Mutating a nanobody against Csx16

The target was the CRISPR-associated protein Csx16 from Gammaproteobacteria: MAVWFVSRHQGAIDWIKTQNIHIDHWVSHLEIDRIQANDIVIGTLPLHMVAQICEKGARFYCLSINLQESLRGQELTASQLAVQQCGLQPFFVKKL

The starting nanobody, numbered sequentially along the chain, was: EVQLVESGGGLVQAGGSLRLSCVASGIDISNYAMAWYRQPPGNERDWVATILGKFPSYADSVKGRFTVSRDNAKNTLYLQMNSLEPEDTATYYCWDFRNKIWGQGTLVTVSS

In silico complex, binder last:
Amino acid sequence: MAVWFVSRHQGAIDWIKTQNIHIDHWVSHLEIDRIQANDIVIGTLPLHMVAQICEKGARFYCLSINLQESLRGQELTASQLAVQQCGLQPFFVKKL
Amino acid sequence: EVQLVESGGGLVQAGGSLRLSCVASGIDISNYAMAWYRQPPGNERDWVATILGKFPSYADSVKGRFTVSRDNAKNTLYLQMNSLEPEDTATYYCWDFRNKIWGQGTLVTVSS
Repeated sequence: MAVWFVSRHQGAIDWIKTQNIHIDHWVSHLEIDRIQANDIVIGTLPLHMVAQICEKGARFYCLSINLQESLRGQELTASQLAVQQCGLQPFFVKKL
Repeated sequence: EVQLVESGGGLVQAGGSLRLSCVASGIDISNYAMAWYRQPPGNERDWVATILGKFPSYADSVKGRFTVSRDNAKNTLYLQMNSLEPEDTATYYCWDFRNKIWGQGTLVTVSS
């Protein structure tokens, strides 16, 4: 029962590190064959991949980051807003 | 030595409430991924709830009735169980995703 973090987004990586959550596997892309039942997967993934995770009996948390393009060039302010608006939301997805 | 100890189980009538505790020793669980599982008599352990940092998630069968929370000052994970049903009868275990350990379990019996 392991915790996976799936992202190439540096803002996401930086934010999750501030949460002090123990991550077993830091990966840039999901290898679905490595996911086992009761694992936790954190990331932003297409619906069909989330459905495969859930079918295996793993739990998915969607990482939400709200980055406003109007704040581009105001690095400190955009980072503060992104951190305040970041969260983890659980989802269950089933392919019909 | 790292140890998880559940308590707060017991006999309760249907519609009642219980609060389970999982006290950690030898580690600080403040931001760990932690979970509650339950094992009904004669069955496998089923997932109940997970807390990932401050972000909870729940099995459909308990959503709206159970609440997972953490008190960092007491190094304790909680499960508040409301509107209990006979189907909630099980031994409840906490799980620590970092140290890969289970607690000993606490028995909850819900009578009709």

All structures and binding effects here were computed, and none has been tested experimentally.

The first variant, G53Q, F97V and K100H, was predicted to weaken binding sharply. In CDR3, F97 had rested against target M1, V3 and I40, whereas the smaller valine reached only I40. H100 kept a hydrogen bond to the backbone of target M1 but lost the lysine's salt bridge to target D24. These losses probably outweighed the gains, which included hydrogen bonds from Q53 in CDR2 to the target backbone at Q19 and N20. The starting design was kept.

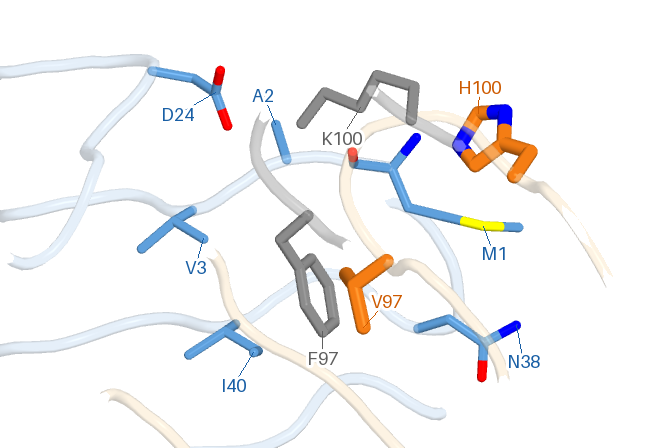
F97V and K100H near target M1, V3, D24 and I40, with old side chains in gray, new ones in orange and target residues in blue. The close-ups each come from a single predicted structure, whose polar contacts are dashed; the discussion ignores those that don't recur across predictions.

Once N31L, F55R and P56L were in the sequence, predicted affinity was much lower. L31 in CDR1 still met target N20, and binder position 56 remained marginal. The main change was in CDR2, where F55 had covered target W15, G87 and L88. Arginine hydrogen-bonded to the L88 backbone but let go of the other two, and binder S57 stopped packing against target Y61. Reduced packing may explain the drop, though no single mutation could be blamed.

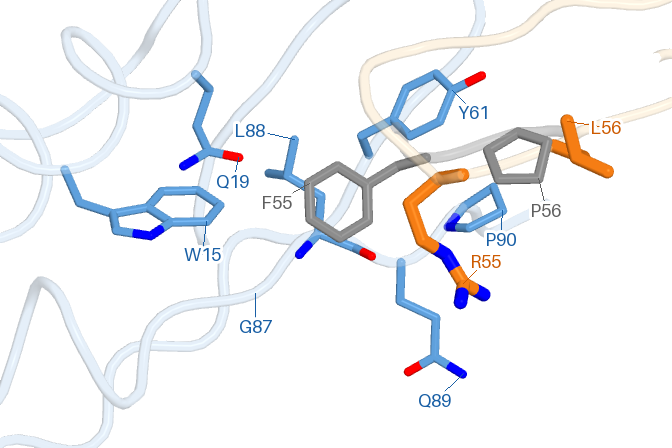
F55R and P56L beside target W15, Y61, G87, L88 and P90.

With L52N, P56H and F97V, the binder's modeled hold on the target loosened greatly. No reliable pose emerged, leaving only the old contacts to reason from. L52 in CDR2 had sat among target I21, I42, Y61 and L88, a hydrophobic patch likely to suit a polar asparagine poorly, and the variant also removed the ring at binder position 97.

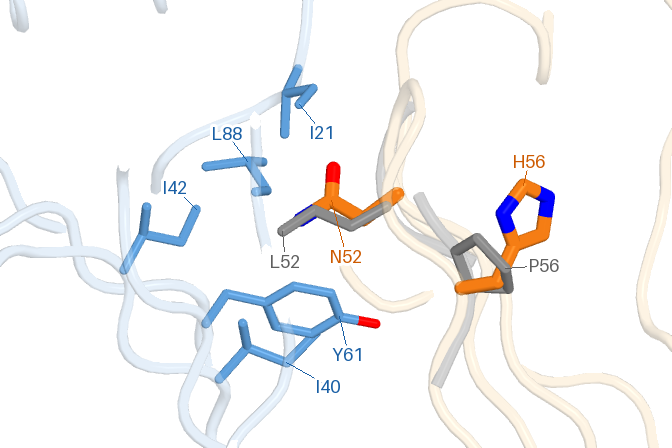
L52N and P56H laid onto the earlier pose, near target I21, I42, Y61 and L88.

Predicted binding with F55R, F97I and R98Y worsened greatly, and the nanobody docked differently. R55 left the patch around target W15 and L88 to form a salt bridge with target D24, while position 98 in CDR3 moved from target H22 to G87, L88 and Q89. I97 only grazed the target. The two loops had roughly traded sites, perhaps because both phenylalanine anchors were gone.

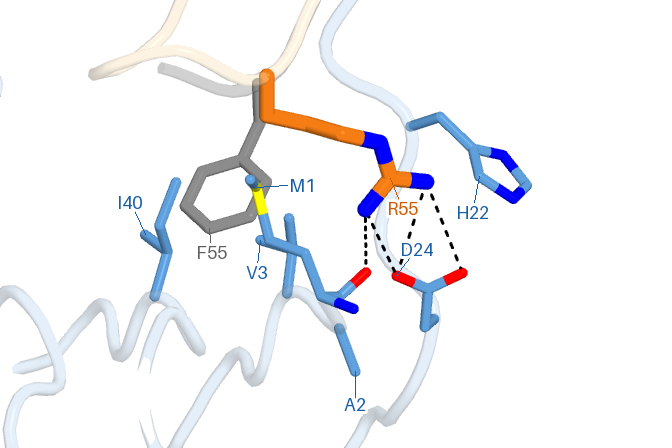
F55R near target V3, H22 and D24, with the old binder laid onto the new pose.

T50I, S57D and K100R came out far weaker in the prediction than the best design so far, still the starting sequence. In CDR2, I50 gained packing against target I40, and D57 traded the serine's contacts with target Y61 for a salt bridge to target R59. R100 kept its charge but lost the bridge to target D24, a reminder that a salt bridge also depends on side-chain geometry.

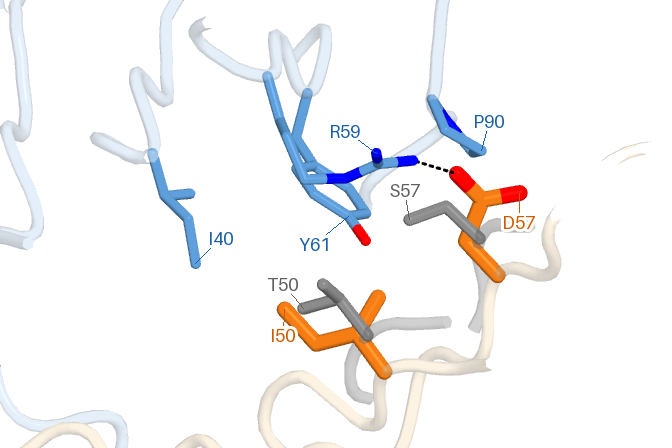
S57D and T50I with target I40, R59, Y61 and P90.

F55Y, F97Y and R98H together had little effect on predicted binding. Y97 preserved the ring's contacts with target M1, V3 and I40 and added a hydrogen bond to the target backbone at N38. Y55 gave up target W15 for target Y61, to which its own backbone hydrogen-bonded. H98 stayed against target H22 and added a hydrogen bond there. The extra bonds brought no clear net gain, so the starting design stayed.

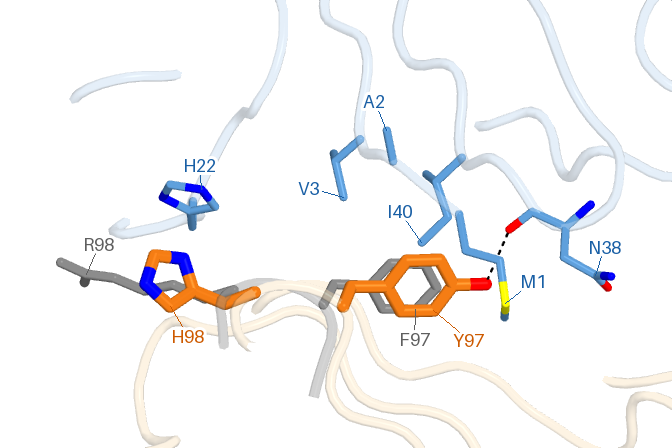
F97Y and R98H near target M1, V3, H22, N38 and I40.

Once F55I, S57V and F97W were introduced, computed affinity was far lower. I55 found packing around target W15, I21 and L88, but V57 could not make the serine's hydrogen bond to target Y61. W97 lay against target N38, I40 and R59, away from M1 and V3. The pose shifted and framework residue Y37 lost its hold on target M1 and N38, possibly because tryptophan was too bulky for the original site.

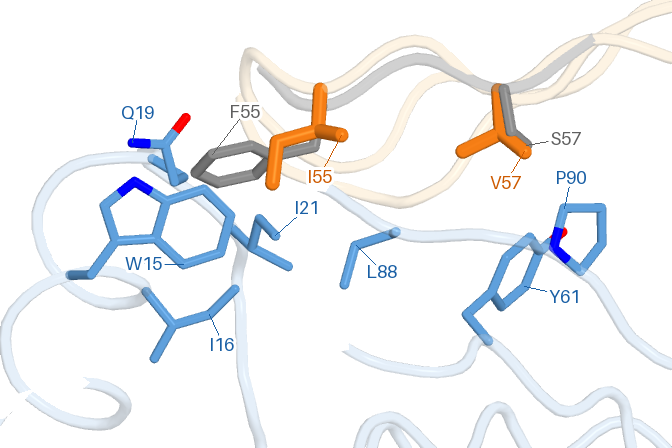
F55I and S57V near target W15, I21, Y61 and P90, with the old binder laid onto the new pose.

With F55N, S57V and F97L, the predicted grip loosened severely. The complex could not be modeled with confidence, so the new contacts were unknown. Removing both aromatic rings along with the hydroxyl that had bonded to target Y61 plausibly left too little to position the loops.

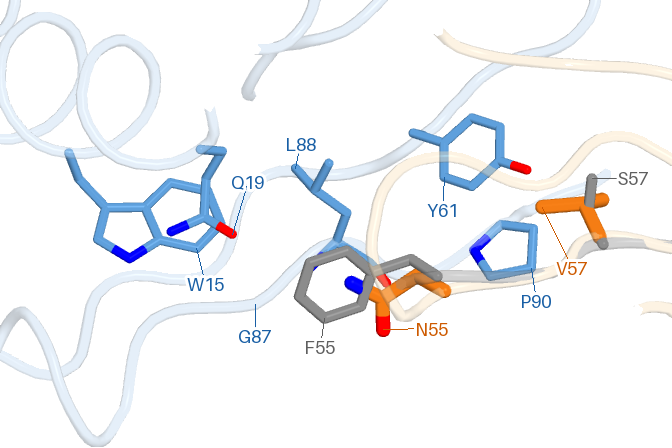
F55N and S57V superimposed on the earlier pose, beside target W15, Y61, L88 and P90.

Modeled binding with F55Y, F97Y and R98K improved. Y55 again bonded through its backbone to target Y61, and Y97 again added a bond to the target's N38 backbone while keeping its hydrophobic contacts. K98 lay against target H22, as arginine had. The earlier double-tyrosine variant differed only in having H98, so lysine was favored over histidine in this setting, although the contacts did not show why. This became the best design so far, and all three mutations were carried forward.

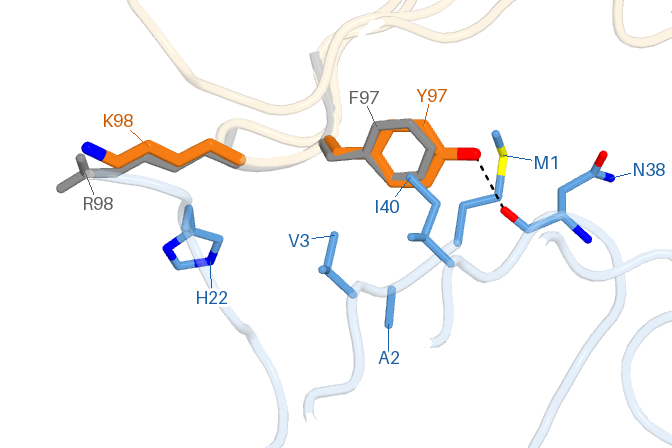
F97Y and R98K with target M1, V3, H22, N38 and I40.

Against that design, S30D, N31G and S57N were predicted to be about equivalent. In CDR1, D30 gained a hydrogen bond to target N20, while G31 exchanged packing against that residue for a backbone-to-backbone bond with target H22. N57 stayed against target P90 but lost the bond to target Y61. Gains and losses may have canceled, and the variant was not kept.

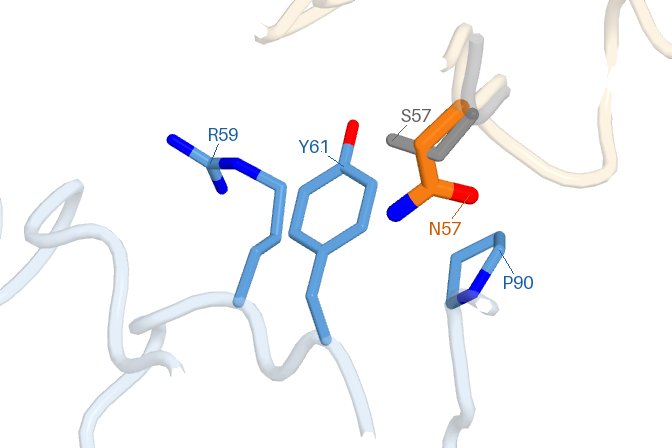
S57N beside target R59, Y61 and P90.

G53L, S57I and K98E weakened predicted binding drastically, and no dependable pose was found. Leucine added bulk where glycine had just brushed target I21, and isoleucine removed the hydroxyl that had bonded to target Y61. Glutamate reversed the charge beside target H22, not far from the target's acidic D24. Any of these could have contributed.

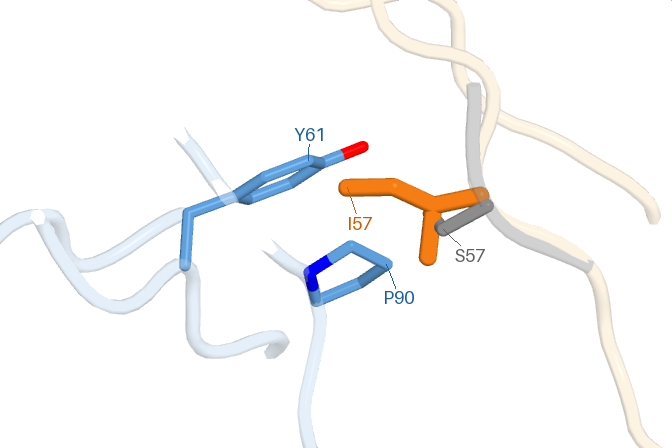
S57I laid onto the earlier pose, next to target Y61 and P90.

Once Y32L, Y55R and Y97E were in place, expected affinity was much lower, again without a trustworthy pose. Y32 in CDR1 had made only glancing contact, but Y55 had covered target G87 and L88, and Y97 had covered target M1, V3 and I40. Burying a carboxylate on that last, nonpolar patch would probably be costly.

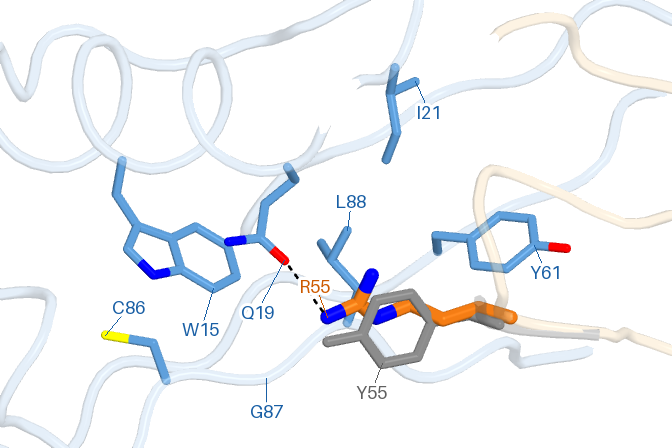
Y55R with target W15, Q19, Y61, G87 and L88.

With A33P, Y55F and K98Y, the computed hold loosened, though less drastically. P33 in CDR1 gained packing against target V3 and H22, and Y98 still met H22. F55 stayed on target G87 and L88 but lacked the backbone hydrogen bond to target Y61. That loss, the missing lysine charge or proline's constraint on the loop might have outweighed the added contact.

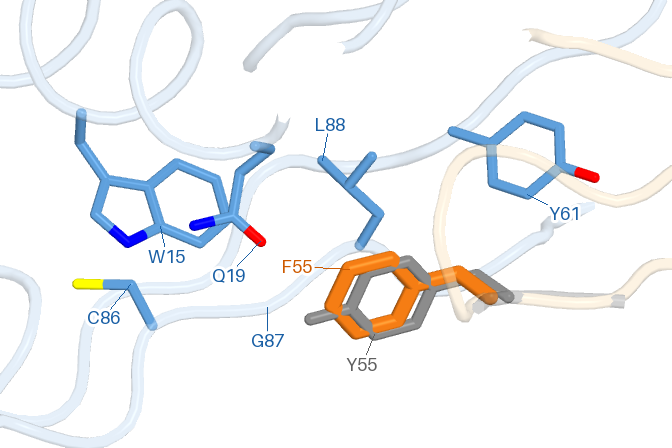
Y55F near target W15, Y61, G87 and L88.

Binding with N31I, Y55H and K98S worsened greatly in the prediction, and the nanobody adopted another pose. I31 moved from target N20 to Y61 and P90, H55 landed on target M1 and V3, and S98 bonded to the target backbone at L88. These contacts reflected a wholesale rearrangement, so they said little about each residue's fit at its original site.

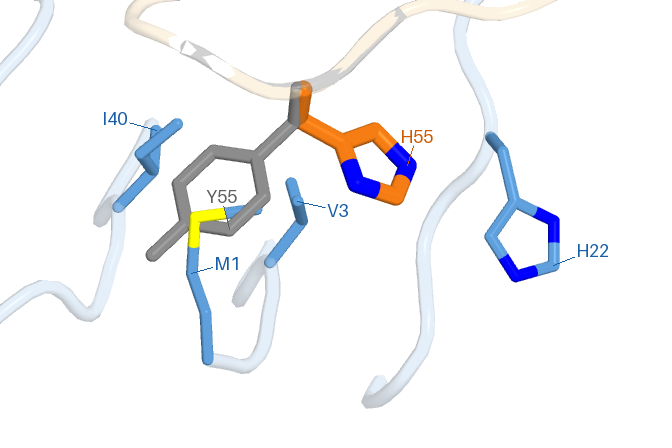
Y55H near target M1, V3, H22 and I40, with the old binder laid onto the new pose.

Compared with the best design so far, N31G, Y32H and S57N gave stronger predicted binding. G31 again paired its backbone with that of target H22, N57 kept target P90 while losing the bond to Y61, and binder Y97 picked up target A2. H32 made no persistent contact, where tyrosine had brushed target N20 and H22. N31G and S57N had brought no gain alongside S30D, so adding H32 or keeping S30 apparently mattered, for reasons the contacts left unclear. All three mutations were carried forward.

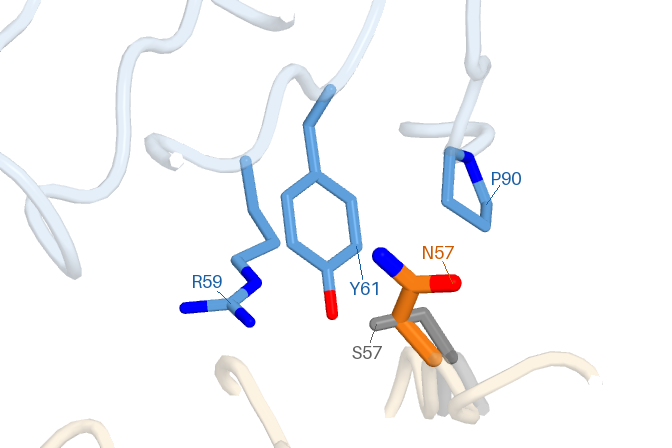
S57N with target R59, Y61 and P90.

T50V, Y55R and N57A left predicted binding about the same. V50 remained peripheral and A57 still met target P90. R55 kept the backbone bond to target Y61 and the packing against target L88, and added hydrogen bonds to target Q19 and the L88 backbone. These may have offset the lost ring contacts and binder L52's separation from target L88. Arginine at position 55, previously seen only in much weaker variants, was thus tolerated here, but the variant was not adopted.

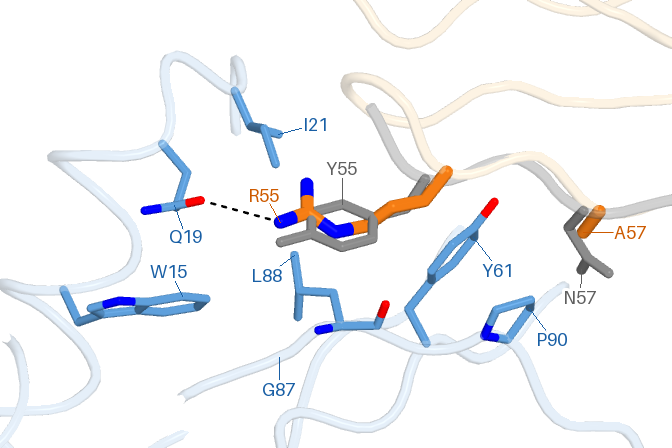
Y55R and N57A near target Q19, Y61, G87, L88 and P90.

The best design overall carried N31G, Y32H, F55Y, S57N, F97Y and R98K. It had a confidently modeled interface and was predicted to bind better than the start. Its sequence was: EVQLVESGGGLVQAGGSLRLSCVASGIDISGHAMAWYRQPPGNERDWVATILGKYPNYADSVKGRFTVSRDNAKNTLYLQMNSLEPEDTATYYCWDYKNKIWGQGTLVTVSS

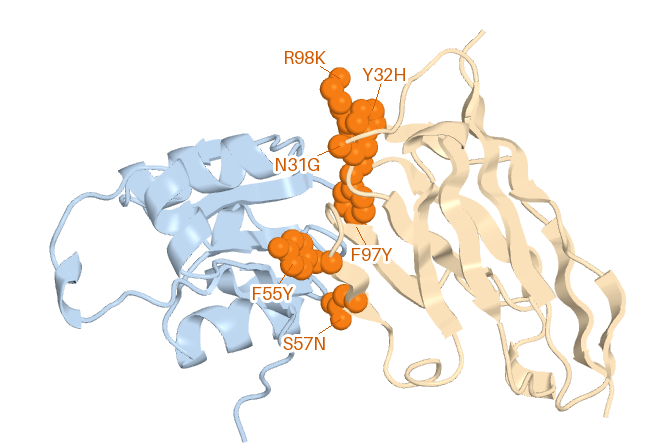
The final complex, with the target in pale blue, the binder in pale orange and the mutated side chains as orange spheres.

For this target, the predictions favored covering two largely hydrophobic patches. On one, binder L52 met target I21, I42, Y61 and L88, with binder Y55 alongside. On the other, binder Y97 covered target M1, A2, V3 and I40 and bonded to the N38 backbone, while binder Y37, W95 and W102 surrounded target M1. Around the edges, the favored design had glycine at 31 and lysine at 98 against target H22, lysine at 100 paired with target D24, and W47 against target R59. Binder position 57, beside target P90, accepted serine, asparagine or alanine.

The predictions argued against anything but phenylalanine or tyrosine at binder position 97, and arginine at 55 held up only in a variant that kept Y97. Asparagine at 52, a larger residue at 53, valine, isoleucine or aspartate at 57, and replacements for K100 appeared only in variants predicted to be far weaker. Because mutations always came in groups, these are best treated as cautions, with preference going to changes that preserve the pose and both patches.